# Side-chain swaps in an antibody Fv against a DUF7053 protein

The starting design is an antibody Fv whose heavy chain (HC) and light chain (LC) sit mainly on loops of the target, a DUF7053 domain-containing protein from Hypocreomycetidae. All structures here are computed rather than measured, as is every verdict on whether binding rises, falls or holds.

Target: MSMFNTTAELQHKTPIPAGIPPSRGIELLRNHEFFIQCDPHMIKYELTATSSPEPTIPEERQQVATAPPKCYHVTDKVHALPAGLWDSDIKSTYEFIDIEKGVFVRIRSPMSTTMETIWQIQEAEDGSYELVEDIVIKCSRLLVGVVKNTCEAGWQGIHEKMVAKLQEA

Starting design: VH: EVQLQQSGAELVKPGASVKLSCTASGFTDNDYQEHWVKQRPEQGLEWIGRIYLENGTIKYDPKFQGKATITADTSSNTAYLQLSSLTSEDTAVYYCARYFDDIYWGQGTTLTVSS VL: DIVLTQSQKFMSTSVGDRVSVTCKASQNINDFLAWYQQKPGQSPKALIYSTSIRSSGVPDRFTGSGSGTDFTLTISNVQSEDLAEYFCQQLYEHTLTFGGGTKLEIK

The predicted pose of the binder on its target:
Amino acid sequence: MSMFNTTAELQHKTPIPAGIPPSRGIELLRNHEFFIQCDPHMIKYELTATSSPEPTIPEERQQVATAPPKCYHVTDKVHALPAGLWDSDIKSTYEFIDIEKGVFVRIRSPMSTTMETIWQIQEAEDGSYELVEDIVIKCSRLLVGVVKNTCEAGWQGIHEKMVAKLQEA
Amino acid sequence: EVQLQQSGAELVKPGASVKLSCTASGFTDNDYQEHWVKQRPEQGLEWIGRIYLENGTIKYDPKFQGKATITADTSSNTAYLQLSSLTSEDTAVYYCARYFDDIYWGQGTTLTVSS
Amino acid sequence: DIVLTQSQKFMSTSVGDRVSVTCKASQNINDFLAWYQQKPGQSPKALIYSTSIRSSGVPDRFTGSGSGTDFTLTISNVQSEDLAEYFCQQLYEHTLTFGGGTKLEIK
Repeated sequence: MSMFNTTAELQHKTPIPAGIPPSRGIELLRNHEFFIQCDPHMIKYELTATSSPEPTIPEERQQVATAPPKCYHVTDKVHALPAGLWDSDIKSTYEFIDIEKGVFVRIRSPMSTTMETIWQIQEAEDGSYELVEDIVIKCSRLLVGVVKNTCEAGWQGIHEKMVAKLQEA
Repeated sequence: EVQLQQSGAELVKPGASVKLSCTASGFTDNDYQEHWVKQRPEQGLEWIGRIYLENGTIKYDPKFQGKATITADTSSNTAYLQLSSLTSEDTAVYYCARYFDDIYWGQGTTLTVSS
Repeated sequence: DIVLTQSQKFMSTSVGDRVSVTCKASQNINDFLAWYQQKPGQSPKALIYSTSIRSSGVPDRFTGSGSGTDFTLTISNVQSEDLAEYFCQQLYEHTLTFGGGTKLEIK
């Protein structure tokens, strides 16, 4: 459990091209290994034992798990972080919980940093579909600027990879 | 109420070694870093190094490599700075600082190296 | 090593004034800069980290700004208790360094 209150909340939306059924988007979001590979800084990952206690989705997010959790250890090499506060290789635990319209993921990183994100395929008002991520960040105030900036700098590239994958025949 | 309590002032002879301590209270987690900083009159603040308690990794400023040894005992929430082969240049106030949700400083320990 | 230069060693001001303390890095350090206050006879106290994020309990009149190589600590509505030395620190490299300090005197 994180020792921090919610430090930041972010939301990003990307339109899904017409003709792609939402079920394909949901299936893609539940592809945990593809999800991990969308991170440009990832060096390696491996499936690991489910965290103890078993991961759950916070009640306030109002989502219901559709499958048991799966957990991974993921190593990233990041050079834009304050190197004096941690090592250049960042080891995190990814806790995935599939949900009706996509996936919930909790990433636990050094200095007690957590990111809890709901990724969903949602219908927009005009009847088209969107890829939506809703992020809750809990971290040290020493790191909040860096963590937010990293998310804001990288999200479009990640969404582009996902949309490109959906467009593959 | 996070508090860092440092050991008392030291008066030592050149060539000796000294071990300074910094005991933390109000912390319940080891996912933080303890830093050591030297301050001499008119020369400002010099970073010596740090230990990351979660994994035990240590970094030093090259100027202090071989001079300083940082250790910690997580069971007592105490970090240590050992200084060897003391000279008059080691006369200073030494601070511990904990980098966690915020940056917390100890009260400082005055070390005097005098013949 | 990254050198942090605080070009003003001393500054003098009056209660109610606005002052700016500058810090220049010898290379780009992104936003990885902290500011500390040290009152006479006391240990340093963190004011600002990540260029602009105030430490817990630090009054709104302390603000930080800048990026890259040029950074500023601004103290608005200076109070008598702001008599102190102010240091910047970079956290960009594995070896951390401090600026030389700026002593703020209040008339």

Numbering runs sequentially along each chain rather than by an antibody scheme. Binder residues carry HC or LC, and all others are the target's.

The HC covers target M3, F4, M111 and S112, while the LC lies along A80 to G84 and reaches a helix at V144 and V146. Both chains meet L85, R141 and L142. Each mutant is made from the template, meaning the best design so far.

## HC Y99W

Problem: HC Y99, in CDR-H3, rests against target L85 and L142. What does a larger ring do here?

Solution: The swap is predicted to impair binding. Tryptophan touches both leucines, but contacts shift elsewhere, and HC D101 loses its salt bridge to target R141. The extra bulk may disturb the surrounding fit.

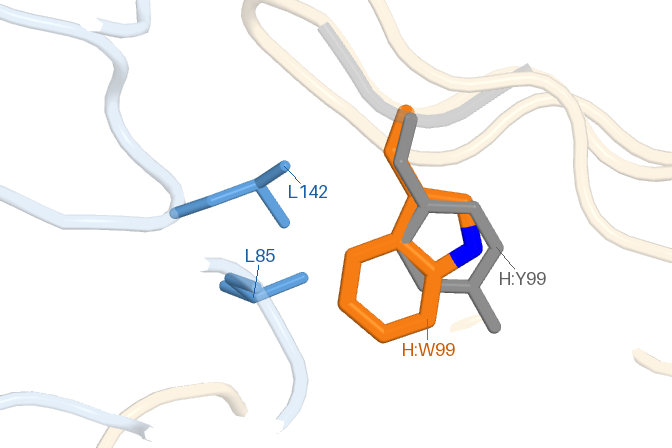
HC Y99W beside target L85 and L142, with the old side chain gray, the new one orange and target residues blue. Each close-up shows one of several predicted models, with close polar atoms joined by dashes; some don't hold up in repeat predictions, and the text doesn't count them.

## LC S50Y

Problem: LC S50, in CDR-L2, hydrogen-bonds to the backbone of target L142. How does tyrosine compare?

Solution: Binding is predicted to improve, and this mutant becomes the template. Tyrosine gives up the old bond, lies against target G145 and V146, and hydrogen-bonds to N149. It probably covers helix surface that serine cannot reach, where glycine leaves room for a ring.

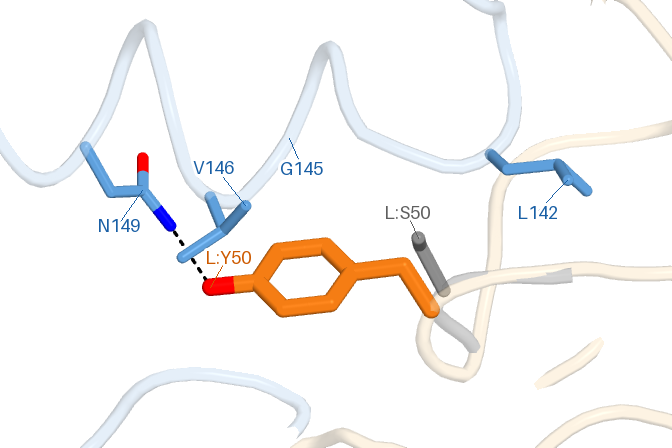
LC S50Y with target L142, G145, V146 and N149.

## HC D101E

Problem: HC D101, in CDR-H3, touches target F4 and bonds through its backbone to S140 and R141. Does one more methylene matter?

Solution: It is predicted to improve binding, so the swap joins LC S50Y in the template. Glutamate keeps the same charge and the same contacts, which leaves the gain unexplained.

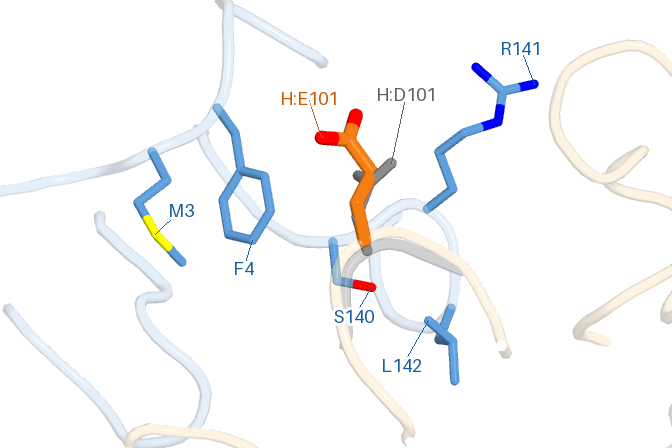
HC D101E with target F4, S140 and R141.

## HC Y99W on the updated template

Problem: HC Y99 still contacts target L85 and L142. How does tryptophan fare alongside the two adopted swaps?

Solution: Again it is predicted to impair binding. Both leucine contacts persist, but LC L91 loses its contact with target L85 and its backbone bond to G84. In both settings, the larger ring seems to fit at its neighbors' expense.

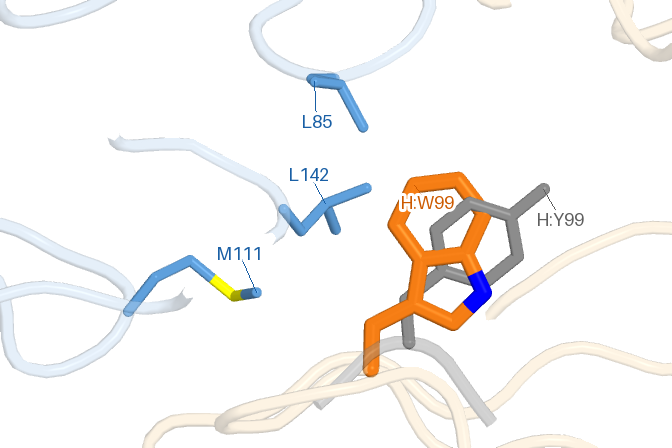
HC Y99W with target L85, M111 and L142.

## LC F32T

Problem: LC F32, in CDR-L1, nestles among target A80, L81, P82 and V146. What happens with a small polar side chain?

Solution: Threonine is predicted to impair binding severely. The mutant cannot be placed reliably on the target, so its contacts are unknown. Threonine is probably too short to span this nonpolar patch.

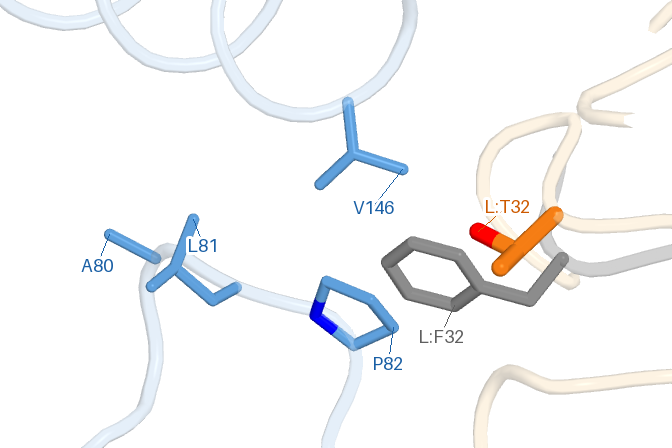
LC F32T with target A80, L81, P82 and V146.

## HC D102G

Problem: In the template, HC D102 of CDR-H3 only grazes target R141 and L142. What if its side chain goes?

Solution: Predicted binding is greatly impaired, and no trustworthy pose emerges. Such light contacts do not explain the loss, though glycine may make the loop too flexible.

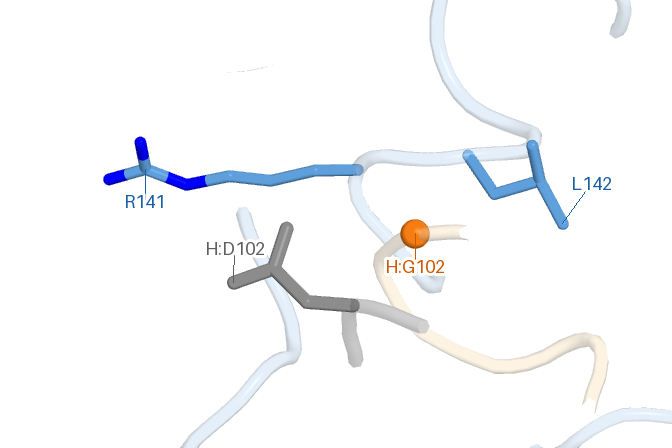
HC D102G with target R141 and L142.

## LC S55R

Problem: LC S55, in CDR-L2, just brushes target R141. What does arginine bring?

Solution: It is predicted to impair binding sharply. The complex is too uncertain to read, but a long cation beside target R141 could cause repulsion or crowding.

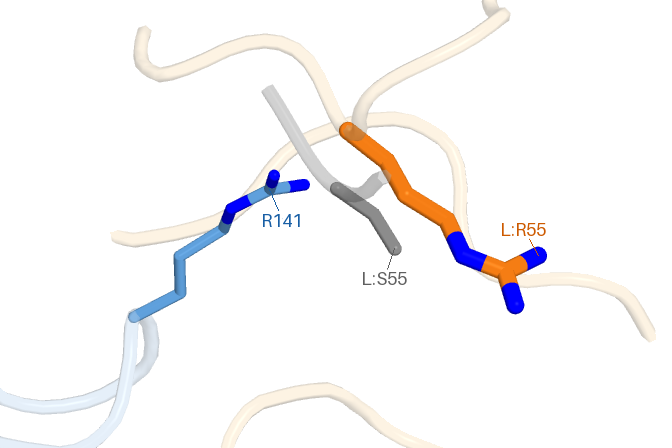
LC S55R with target R141.

## LC Y49F

Problem: The framework residue LC Y49 leans on target R141 and L142. What follows from removing its hydroxyl?

Solution: The removal is predicted to impair binding. Phenylalanine keeps both contacts, so the hydroxyl seems to contribute something that they do not reveal.

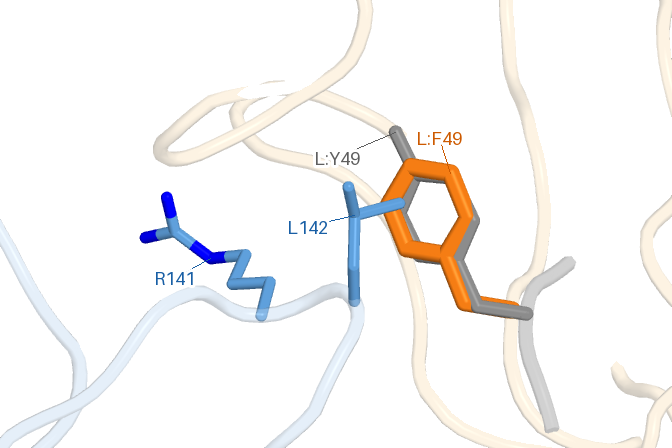
LC Y49F with target R141 and L142.

## LC R54Y

Problem: LC R54, in CDR-L2, hydrogen-bonds through its backbone to target R141. How does a ring do in its place?

Solution: This swap is predicted to impair binding heavily. Tyrosine scarcely reaches R141, and the backbone bond disappears. Although HC D102 gains a salt bridge to R141, the losses include the HC K59 salt bridge to target D87 and the LC Y50 bond to N149. The whole Fv may sit differently.

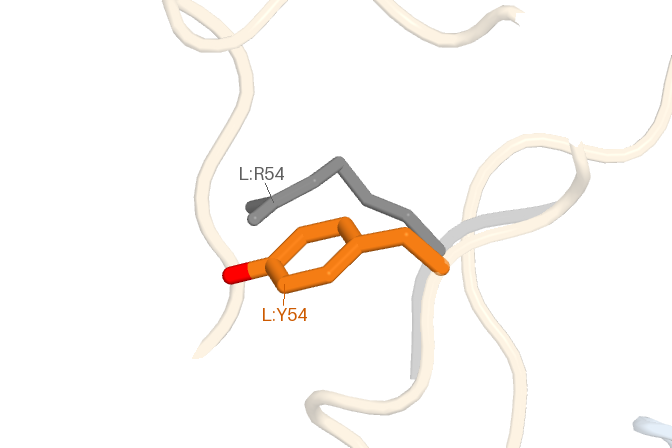
LC R54Y, with no target residue near enough to draw.

## HC Y99R

Problem: HC Y99 lies against target L85 and L142. What about a flexible, charged side chain?

Solution: Arginine is predicted to impair binding greatly, leaving no dependable pose. Burying a charge between two leucines is probably costly.

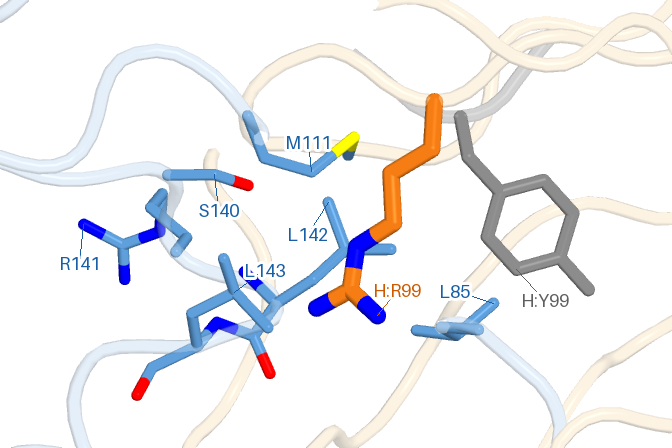
HC Y99R laid onto the template's pose, near target L85, M111 and S140 to L143.

## HC Y52H

Problem: HC Y52, in CDR-H2, touches target P110 and hydrogen-bonds to the M111 backbone. How does a smaller ring compare?

Solution: A large impairment of binding is predicted, and the mutant's placement is uncertain. Histidine can form hydrogen bonds, but it may lack the reach for this one.

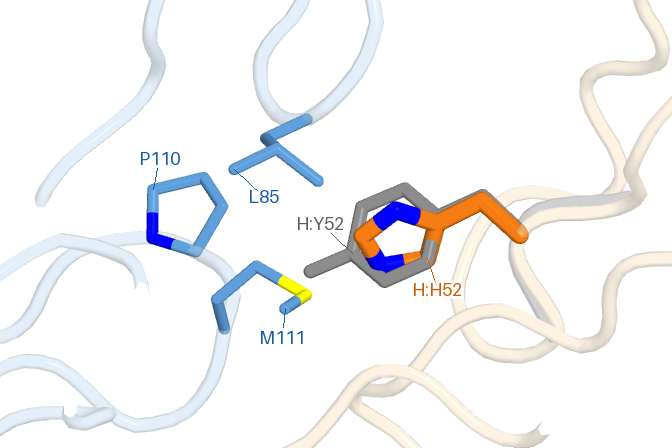
HC Y52H with target L85, P110 and M111.

## LC Y49R

Problem: LC Y49 sets its ring against target R141 and L142. What happens with arginine there?

Solution: The swap is predicted to impair binding severely, with no reliable structure to inspect. Since phenylalanine costs less, losing the ring or adding a like charge beside R141 probably does the further damage.

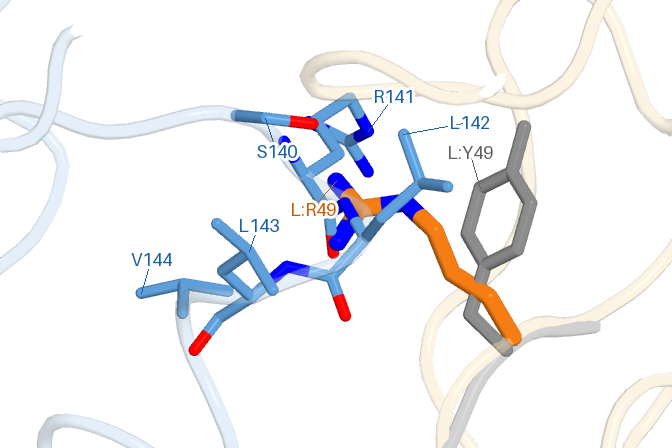
LC Y49R laid onto the template's pose, near target S140 to V144.

## LC H94I

Problem: LC H94, in CDR-L3, makes only glancing contact with target A83 and G84. What does a branched hydrophobe do?

Solution: Isoleucine is predicted to impair binding. It presses against G84, but neighboring LC E93 loses its backbone bond to that glycine. The added packing apparently does not repay the lost bond.

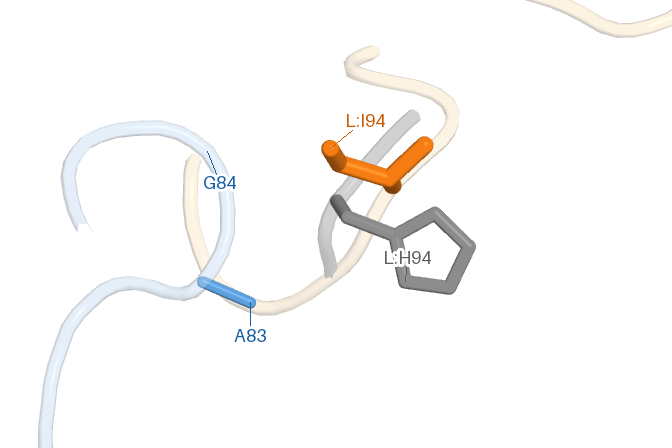
LC H94I with target A83 and G84.

## LC F32Y

Problem: LC F32 contacts target A80, L81, P82 and V146. What does adding a hydroxyl change?

Solution: Predicted binding is about the same, so the template keeps phenylalanine. Tyrosine still meets P82 and V146 and bonds to the A80 backbone, but the L81 contact goes, as does a bond from HC D31 to target S112. Gains and losses may cancel.

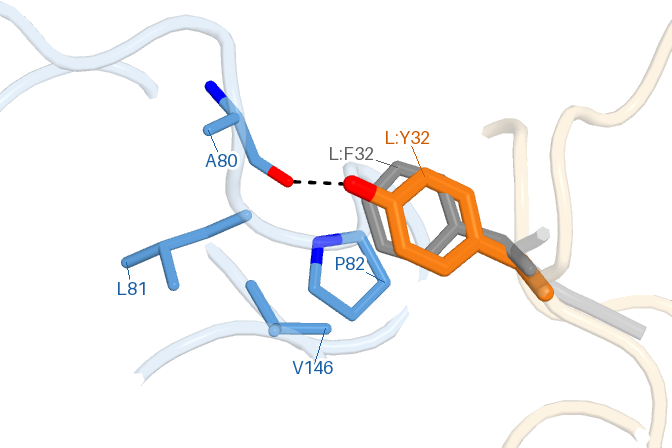
LC F32Y with target A80, L81, P82 and V146.

## HC Q33E

Problem: HC Q33, in CDR-H1, hydrogen-bonds to the backbone of target L85 and touches L85 and M111. How does an acid of similar shape fare?

Solution: It is predicted to impair binding strongly, and no credible pose results. Glutamate lacks the amide's hydrogen-bond donor and brings charge near nonpolar residues, either of which could be responsible.

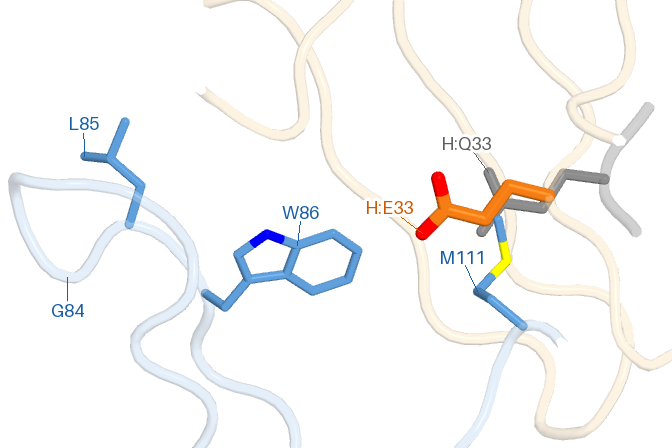
HC Q33E with target G84, L85, W86 and M111.

## HC F100Y

Problem: In the template, HC F100 of CDR-H3 touches target M3 and bonds through its backbone to S140. What does a hydroxyl do here?

Solution: Binding is predicted to improve, and the swap is kept. The ring now meets target F4 instead of M3 and the S140 bond remains, while HC D31 loses a bond to target S112. The hydroxyl shows no bond to the target, so a better-seated ring is only a tentative explanation.

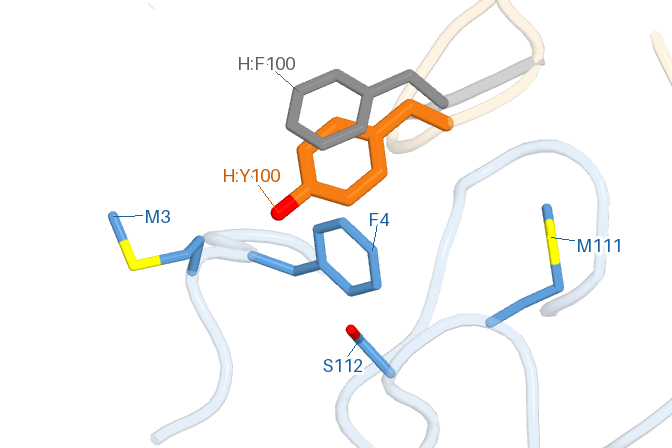
HC F100Y with target M3, F4, M111 and S112.

## LC S50Y + HC D101E + HC F100Y

The best design carries these three swaps. Together they are predicted to improve binding greatly over the start, and the interface is modelled with confidence.

Final design: VH: EVQLQQSGAELVKPGASVKLSCTASGFTDNDYQEHWVKQRPEQGLEWIGRIYLENGTIKYDPKFQGKATITADTSSNTAYLQLSSLTSEDTAVYYCARYYEDIYWGQGTTLTVSS VL: DIVLTQSQKFMSTSVGDRVSVTCKASQNINDFLAWYQQKPGQSPKALIYYTSIRSSGVPDRFTGSGSGTDFTLTISNVQSEDLAEYFCQQLYEHTLTFGGGTKLEIK

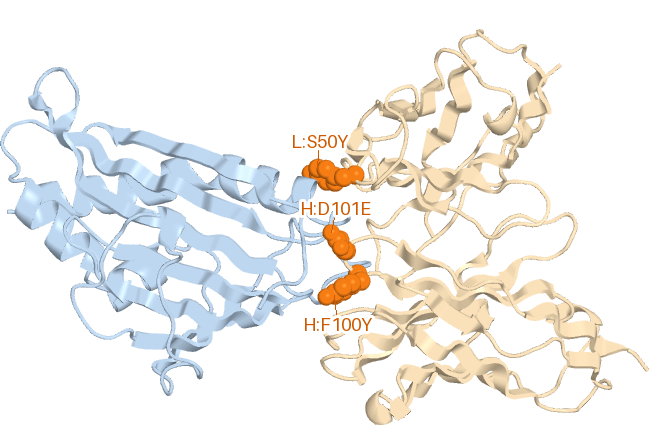
The whole final complex, with the target pale blue, the binder pale orange and side chains that differ from the start as orange spheres.

## What this target wants from a binder

The predictions favor aromatic rings of the proper size on the target's nonpolar patches. Tyrosine is preferred at HC 99 against L85 and L142, at HC 100 against F4, at HC 52 by M111, at LC 49 against R141 and L142, and at LC 50 on the helix. LC 32 takes phenylalanine or tyrosine about equally.

Among polar positions, they favor glutamine at HC 33, glutamate at HC 101 and arginine at LC 54. The final model also pairs HC R50 and HC K59 with target D87, and holds A83 and G84 through the CDR-L3 backbone.

They disfavor arginine at HC 99, LC 49 or LC 55, an acid at HC 33, tryptophan at HC 99, and smaller side chains at LC 32 or HC 52. They also favor keeping HC D102, LC S55 and LC H94: a residue that hardly meets the target is not necessarily free to change.